# Mutating a minibinder against aminoglycoside N(6')-acetyltransferase type 1

The target was bacterial aminoglycoside N(6')-acetyltransferase type 1.

Target sequence: MQIKELTSENVEALAHLFVELWPECTFETEFEYCKQILSKEDQTAFLIKQKDEYIAFAYLSLRNDFVEGATSYPIAYLEGIYVKESYRNTGLASKLIQRAEQWAKESGSSQLASDVEIDNEQSIQFHKKSGFLEENRIVCFIKDLKSG

Starting binder: GLTVEQAIRLLRILANNPNPRRPAVARLFKQIKKAMGDDPEKMREIFRRYKEIFGERAFRFRRAVAGVLKDRPELLRLFEEVLLE

This is the structural model for those sequences.
Amino acid sequence: MQIKELTSENVEALAHLFVELWPECTFETEFEYCKQILSKEDQTAFLIKQKDEYIAFAYLSLRNDFVEGATSYPIAYLEGIYVKESYRNTGLASKLIQRAEQWAKESGSSQLASDVEIDNEQSIQFHKKSGFLEENRIVCFIKDLKSG
Amino acid sequence: GLTVEQAIRLLRILANNPNPRRPAVARLFKQIKKAMGDDPEKMREIFRRYKEIFGERAFRFRRAVAGVLKDRPELLRLFEEVLLE
């Protein structure tokens, strides 16, 4: 079992994993975006291969726009992390985070940022256990006013 | 309702935010779908303006838009076609 960086050899496997994590997009769309990741110096992904199957990934970028809690830029950003269900709770996500931290340092970032939907408690707890600090939560309200 | 011109103005307001949030993008597209989702010519224009205005960030928020459109497969396909142009 080895962590492999994104290359032309595994970009299709990354796209299949993207669609598993984000099923609202089609494989064709995700495959095109994964090829774009491969061509950019400010983005990458790390995959875990077990035997002949890719079973996990972390997708990373360097961001220059505002990030909650960032103290310098560019800042490394964990855009997505996924481990196939049958391989969860075996330390694979933690290994991917460690590799992401290494990449962040190699890229000149002193921080690794991320975000989680407020109702995804499992991911929130994972981030906390991985050493991330929660910087913000918001719940937005609007009231439409009647004219009379 | 929401017009094409108003939707484009709101897209520009969101894009001027240095860190627009996924729920804000999704909420705008819910309003757009409700107002003009049965007009594919208007929706195509909106998707093209989204890609133009957001630039590289259009990729970052594609999932928020796709999630709004998943109950309308014809609109989702149209969005994906425009995004890949």
């Amino acid at each position: 079992m080895q962590i492999k960086e994104l290359t032309s050899e595994n970009v299709e496997a990354l796209a299949h994993l993207f669609v598993e994590l984000w099923p609202e997009c089609t494989f064709e769309t995700e495959f095109e975006y994964c090829k774009q990741i491969l061509s950019k110096e400010d983005q990458t992904a790390f995959l875990i291969k077990q035997k002949d199957e890719y079973i996990a990934f972390a997708y990373l970028s360097l961001r220059n726009d505002f990030v909650e809690g960032a103290t310098s830029y560019p800042i490394a950003y964990l855009e997505g992390i996924y481990v196939k269900e049958s391989y969860r709770n075996t330390g694979l996500a933690s290994k991917l985070i460690q590799r992401a931290e290494q990449w962040a340092k190699e890229s000149g970032s002193s921080q690794l940022a991320s975000d989680v939907e407020i109702d995804n408690e499992q991911s929130i707890q994972f981030h906390k256990k991985s050493g991330f600090l929660e910087e913000n939560r918001i719940v937005c309200f609007i009231k439409d006013l009647k004219s009379g | 309702g929401l017009t094409v011109e108003q939707a484009i103005r709101l897209l520009r307001i969101l894009a001027n935010n240095p860190n627009p949030r996924r729920p804000a993008v999704a909420r705008l597209f819910k309003q757009i779908k409700k107002a003009m989702g049965d007009d594919p010519e208007k929706m195509r224009e909106i998707f093209r303006r989204y890609k133009e205005i957001f630039g590289e960030r259009a990729f970052r928020f594609r999932r928020a838009v796709a999630g709004v459109l998943k109950d309308r497969p014809e609109l989702l396909r149209l969005f994906e076609e425009v995004l890949l142009e």

All structures and binding changes described here were computed, not observed in experiments.

## Trial 1: glutamate 80 to glutamine

With glutamate 80 mutated to glutamine, predicted affinity was about the same. Glu80, in the binder's fifth helix, had hydrogen-bonded to both the side chain and backbone of target Thr26. Glutamine lost those bonds but still rested against the threonine, suggesting that a similarly sized polar residue could do without them. The parent sequence stayed unchanged.

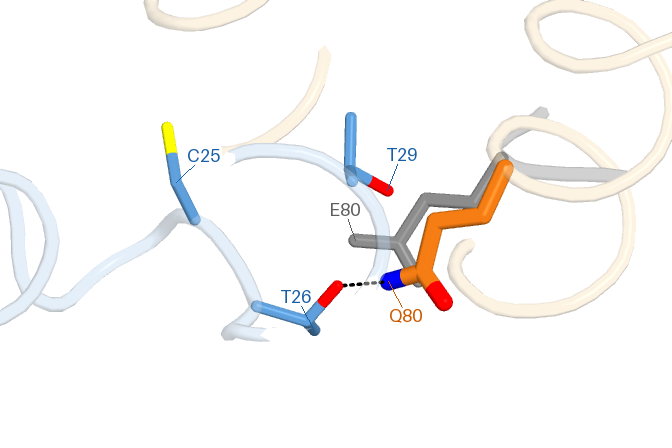
Glutamate 80 (gray) to glutamine (orange), with target Cys25, Thr26 and Thr29 in blue. In every panel, a dashed line is a polar contact in that particular model; only those that persist from model to model count as bonds in the text.

## Trial 2: arginine 60 to valine

Relative to the parent sequence, arginine 60 to valine made a poorer predicted binder. Binder Arg60, in helix 4, had formed a salt bridge with target Asp65 and lain against target Arg63 despite their like charges. Valine could not be placed reliably in the model, so losing the salt bridge was only a plausible explanation. Arginine was kept.

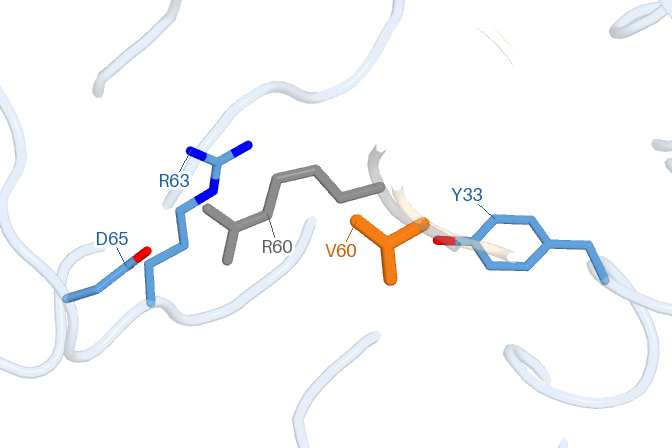
Arginine 60 to valine, with target Tyr33, Arg63 and Asp65.

## Trial 3: phenylalanine 59 to leucine

The computed effect of phenylalanine 59 to leucine was roughly neutral. Both side chains packed against target Tyr33 from the binder's helix 4, so a smaller hydrophobic group apparently served as well as the ring. The mutation was not carried forward.

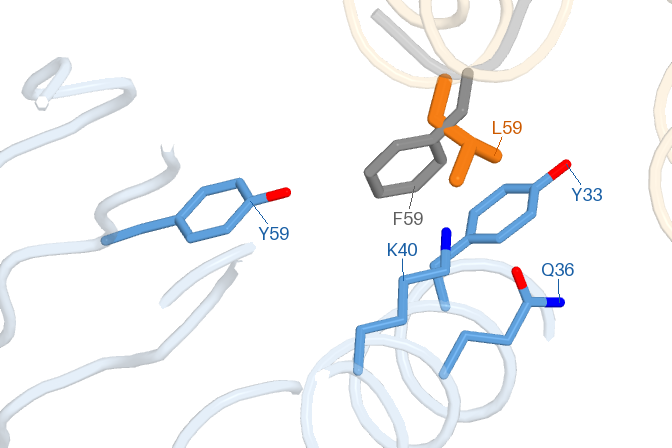
Phenylalanine 59 to leucine, with target Tyr33, Gln36, Lys40 and Tyr59.

## Trial 4: glycine 67 to histidine

Mutating glycine 67 to histidine left predicted affinity essentially unchanged. Glycine, in the binder's helix 4, had only grazed target Glu24, whereas histidine hydrogen-bonded to it. An exposed hydrogen bond competes with water, which may be why it brought no clear gain. The parent sequence kept glycine.

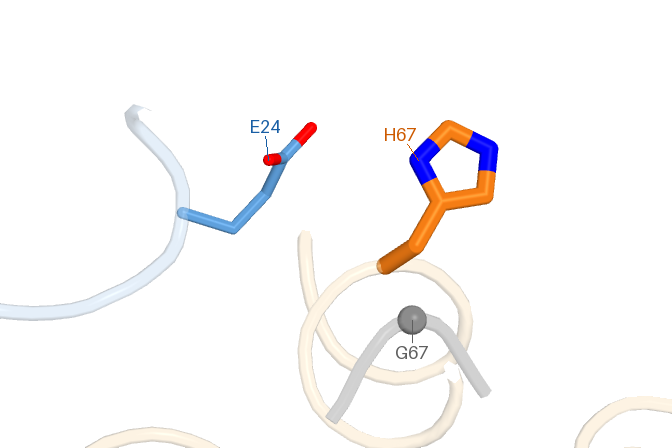
Glycine 67 to histidine, beside target Glu24.

## Trial 5: arginine 62 to phenylalanine

Arginine 62 to phenylalanine gave a better predicted binder than the parent sequence. From helix 4, the arginine had packed against target Cys25 and Tyr33 and formed a salt bridge with Glu30. Phenylalanine gave up the bridge but lay against all three residues, plus Thr29. A rigid, nonpolar ring probably covered this patch better than a flexible, charged chain. Phe62 joined the parent sequence.

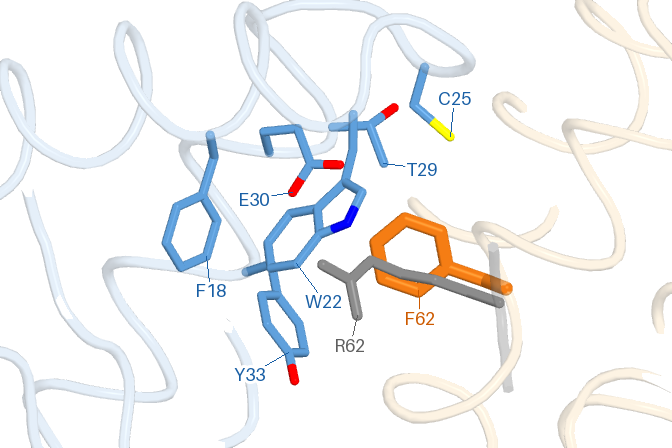
Arginine 62 to phenylalanine, with target Phe18, Trp22, Cys25, Thr29, Glu30 and Tyr33.

## Trial 6: proline 18 to asparagine

The modelled effect of proline 18 to asparagine was strongly unfavorable. This binder loop residue had only brushed target Asp65 and Phe66, and asparagine made no lasting contact. So small a contact loss hardly explained the result. Proline restricts the backbone and may have held the loop in a useful shape. It was retained.

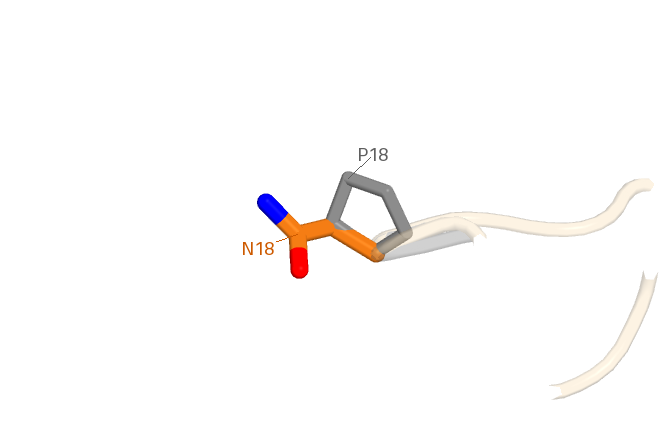
Proline 18 to asparagine, with the old binder overlaid on the new pose and no target residue near enough to draw.

## Trial 7: glycine 67 to histidine, with Phe62 present

When glycine 67 to histidine was tried on the Phe62 parent sequence, predicted affinity improved. Where glycine had scarcely reached target Glu24, histidine again formed a hydrogen bond and this time also packed against it. Phe62, about a helical turn and a half away, may have seated the binder so that the imidazole fitted better, though the contacts did not establish that. His67 was carried forward.

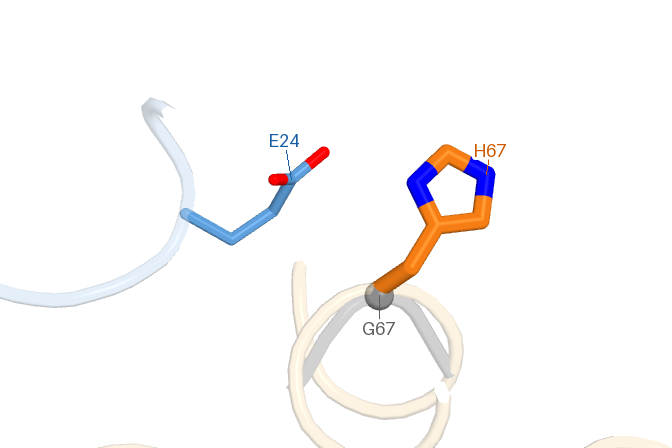
Glycine 67 to histidine in the Phe62 binder, beside target Glu24.

## Trial 8: asparagine 19 to arginine

Compared with the parent sequence, asparagine 19 to arginine made a weaker predicted binder. Both residues packed against target Phe66 from the binder's loop. Arginine added a salt bridge to target Glu68, but binder Arg21 lost its own bridge to that glutamate. The new charge seemed to displace an existing partner and may have crowded an already positive loop. Asn19 stayed.

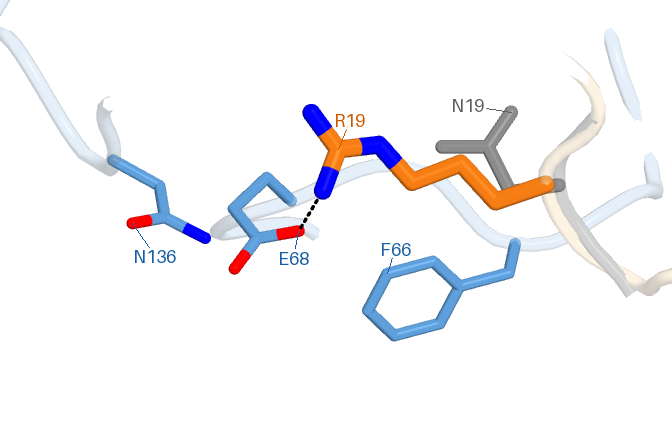
Asparagine 19 to arginine, with target Phe66, Glu68 and Asn136.

## Trial 9: glutamate 80 to tyrosine

Glutamate 80 to tyrosine was strongly unfavorable for predicted binding. In this parent sequence, Glu80 had packed against target Cys25 and Thr26 and hydrogen-bonded to Thr26 and Thr29. Tyrosine left all of them and rested on target Glu32, while binder Leu84 lost contact with target Glu28. Since glutamine had earlier shed hydrogen bonds at little cost, the ring's bulk was the likelier problem. The mutation was dropped.

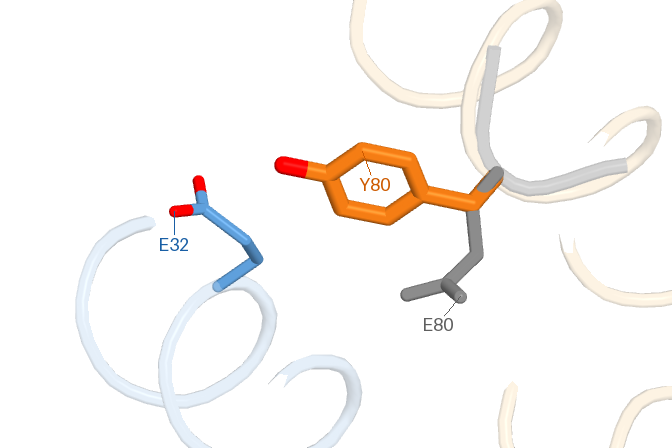
Glutamate 80 to tyrosine, with target Glu32 and the old binder overlaid on the new pose.

## Trial 10: alanine 58 to glutamate

With alanine 58 mutated to glutamate, predicted affinity rose. Alanine, in the binder's helix 4, had made no consistent target contact. Glutamate reached target Tyr33, packing against it and forming a hydrogen bond, a natural pairing for a carboxylate and a phenolic hydroxyl. Binder Phe59 also gained contact with target Gln43, and binder Leu84 with target Thr29. Glu58 entered the parent sequence.

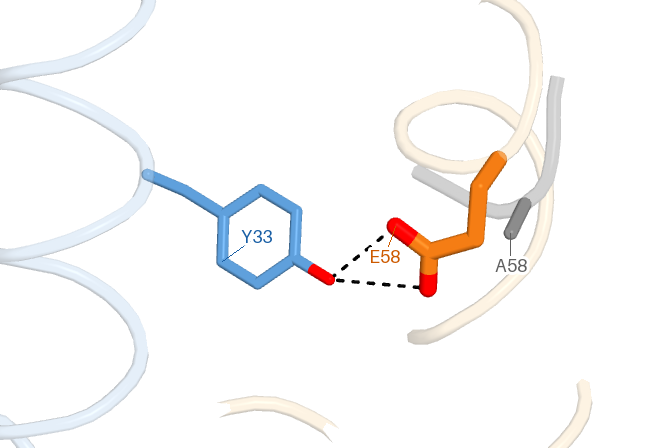
Alanine 58 to glutamate, beside target Tyr33.

## Trial 11: glutamate 58 to tyrosine

Against the updated parent sequence, glutamate 58 to tyrosine gave a poorer predicted binder. The hydrogen bond and packing with target Tyr33 gave way to glancing contact with Tyr33 and Gln36. The contacts that binder Phe59 and Leu84 had just gained also disappeared. Together with alanine, this suggested that the position needed a well-placed acceptor more than sheer size. Glu58 remained.

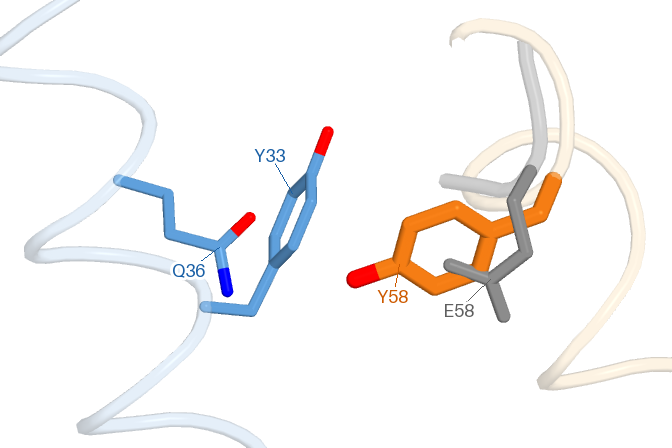
Glutamate 58 to tyrosine, with target Tyr33 and Gln36.

## Trial 12: leucine 76 to phenylalanine

The computed effect of leucine 76 to phenylalanine was a large loss in binding. Leucine, in the binder's helix 5, had been at the fringe of target Glu24, while phenylalanine packed against both Glu24 and Cys25. Further along that helix, however, Glu80 lost target Cys25 and Leu84 lost target Thr29. The larger ring may have wedged the helix away from the target. Leucine was kept.

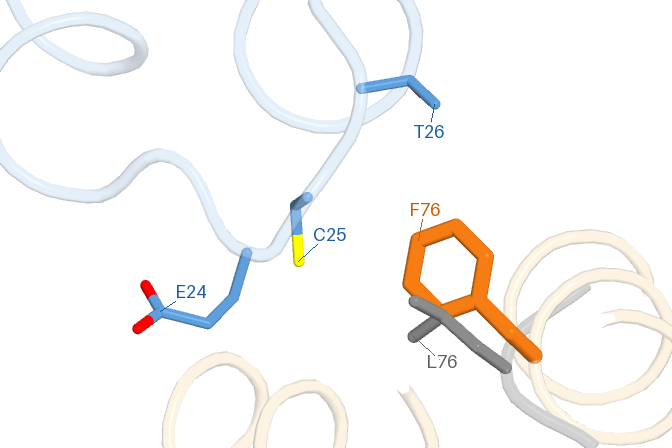
Leucine 76 to phenylalanine, with target Glu24, Cys25 and Thr26.

## Trial 13: phenylalanine 59 to tyrosine

On mutating phenylalanine 59 to tyrosine, predicted affinity fell sharply. Binder Phe59 had packed against target Tyr33, Gln43, Tyr59 and Glu79. The new side chain kept the two target tyrosines but shifted toward Phe18, Trp22 and Glu30, hydrogen-bonding to the last.

Meanwhile, binder Glu58 lost its hydrogen bond to target Tyr33, and binder Arg57 its salt bridge to target Asp65. Given that leucine had been tolerated, accommodating the hydroxyl probably disturbed the neighbors more than the new contacts could repay. Phe59 stayed.

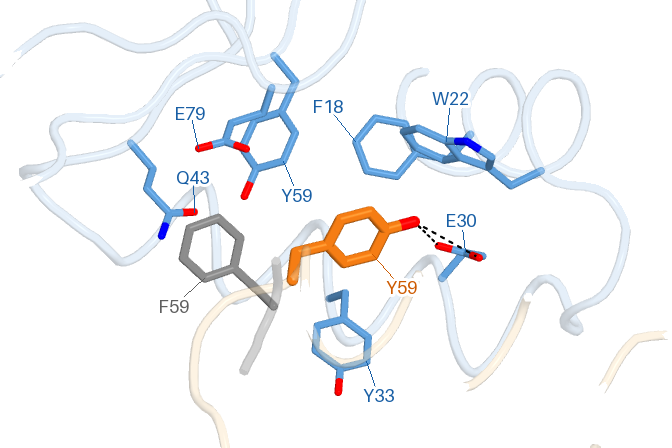
Phenylalanine 59 to tyrosine, with target Phe18, Trp22, Glu30, Tyr33, Gln43, Tyr59 and Glu79.

## Trial 14: proline 23 to phenylalanine

Proline 23 to phenylalanine produced a binder predicted to be about equivalent to the parent sequence. This position in the binder's helix 2 traded a faint contact with target Glu117 for one with Ile138, while binder Arg21 stopped packing on Ile138. The site looked peripheral, with little for a ring to grip. The mutation was not kept.

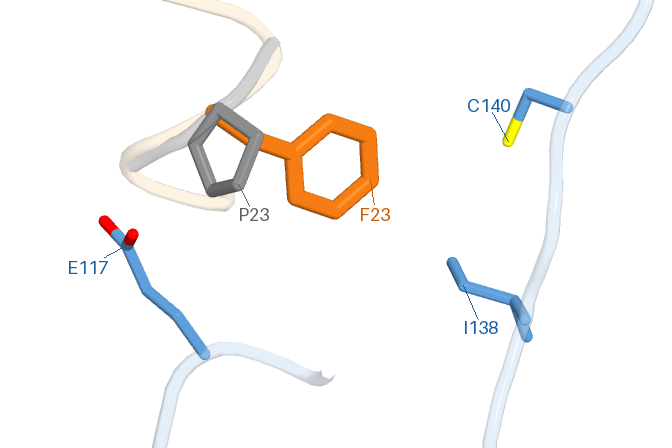
Proline 23 to phenylalanine, with target Glu117, Ile138 and Cys140.

## Trial 15: phenylalanine 62 to arginine

Reverting phenylalanine 62 to arginine was strongly unfavorable for modelled binding. The ring had packed against target Cys25, Glu30 and Tyr33. Arginine only skimmed Thr29, Glu30 and Tyr33, without recovering its original salt bridge. Binder Glu58 also lost its hold on target Tyr33, and binder Glu80 its contact with target Cys25, suggesting that the ring supported the surrounding interactions too. Phe62 was retained.

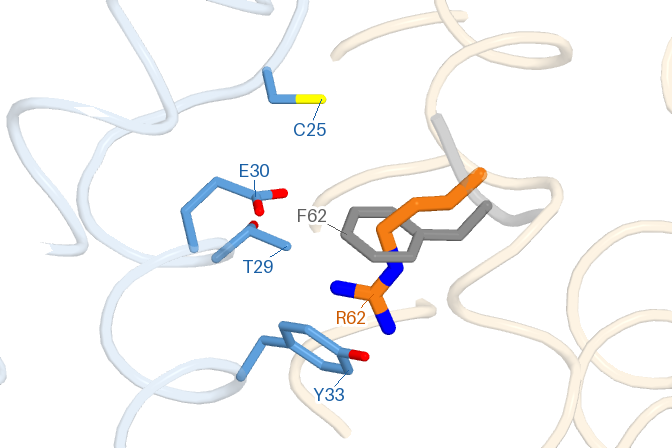
Phenylalanine 62 to arginine, with target Cys25, Thr29, Glu30 and Tyr33.

## Trial 16: arginine 22 to methionine

With arginine 22 mutated to methionine, predicted affinity worsened. Arg22, in the binder's helix 2, had formed a salt bridge with target Asp115 while sitting near the like charge of target Arg63. Methionine removed both interactions and found no stable contact of its own. The bridge apparently outweighed the repulsion, and arginine stayed.

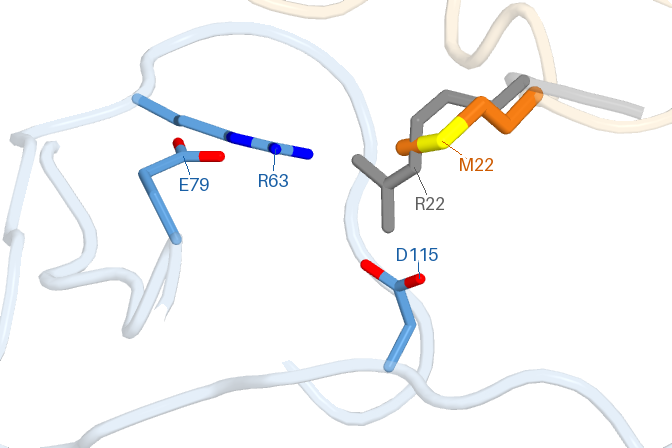
Arginine 22 to methionine, with target Arg63, Glu79 and Asp115.

## What the predictions favor against this target

The best design carried three mutations: arginine 62 to phenylalanine, glycine 67 to histidine and alanine 58 to glutamate. Its predicted binding was far better than that of the starting binder, and its interface was modelled with confidence.

Final binder: GLTVEQAIRLLRILANNPNPRRPAVARLFKQIKKAMGDDPEKMREIFRRYKEIFGEREFRFFRAVAHVLKDRPELLRLFEEVLLE

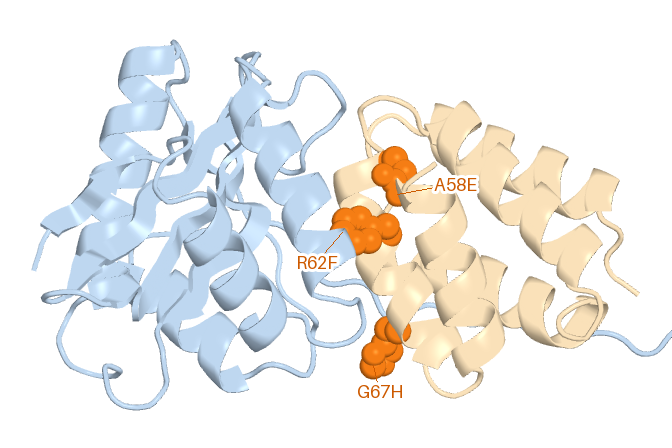
The whole final complex, with the target in pale blue, the binder in pale orange and the mutated side chains as orange spheres.

The predictions favored a binder whose helix 4 gathered around target Tyr33. That meant an aromatic ring at binder position 62 covering target Cys25, Glu30 and Tyr33, a glutamate at 58 hydrogen-bonding to that tyrosine, and a nonpolar residue at 59. Histidine at 67 added a contact with target Glu24, but helped only once Phe62 was present.

Around this core, they favored keeping binder Arg22 and Arg60 opposite target Asp115 and Asp65, although the reason was less certain for Arg60. Binder Pro18 and Asn19 were best left beside target Phe66. Position 80 suited glutamate near target Thr26, with glutamine tolerated in the starting binder.

The changes to avoid were arginine at binder positions 19 or 62, asparagine at 18, tyrosine at 58, 59 or 80, and phenylalanine at 76. Several of these made new contacts of their own, yet lowered predicted binding as neighboring binder residues lost theirs.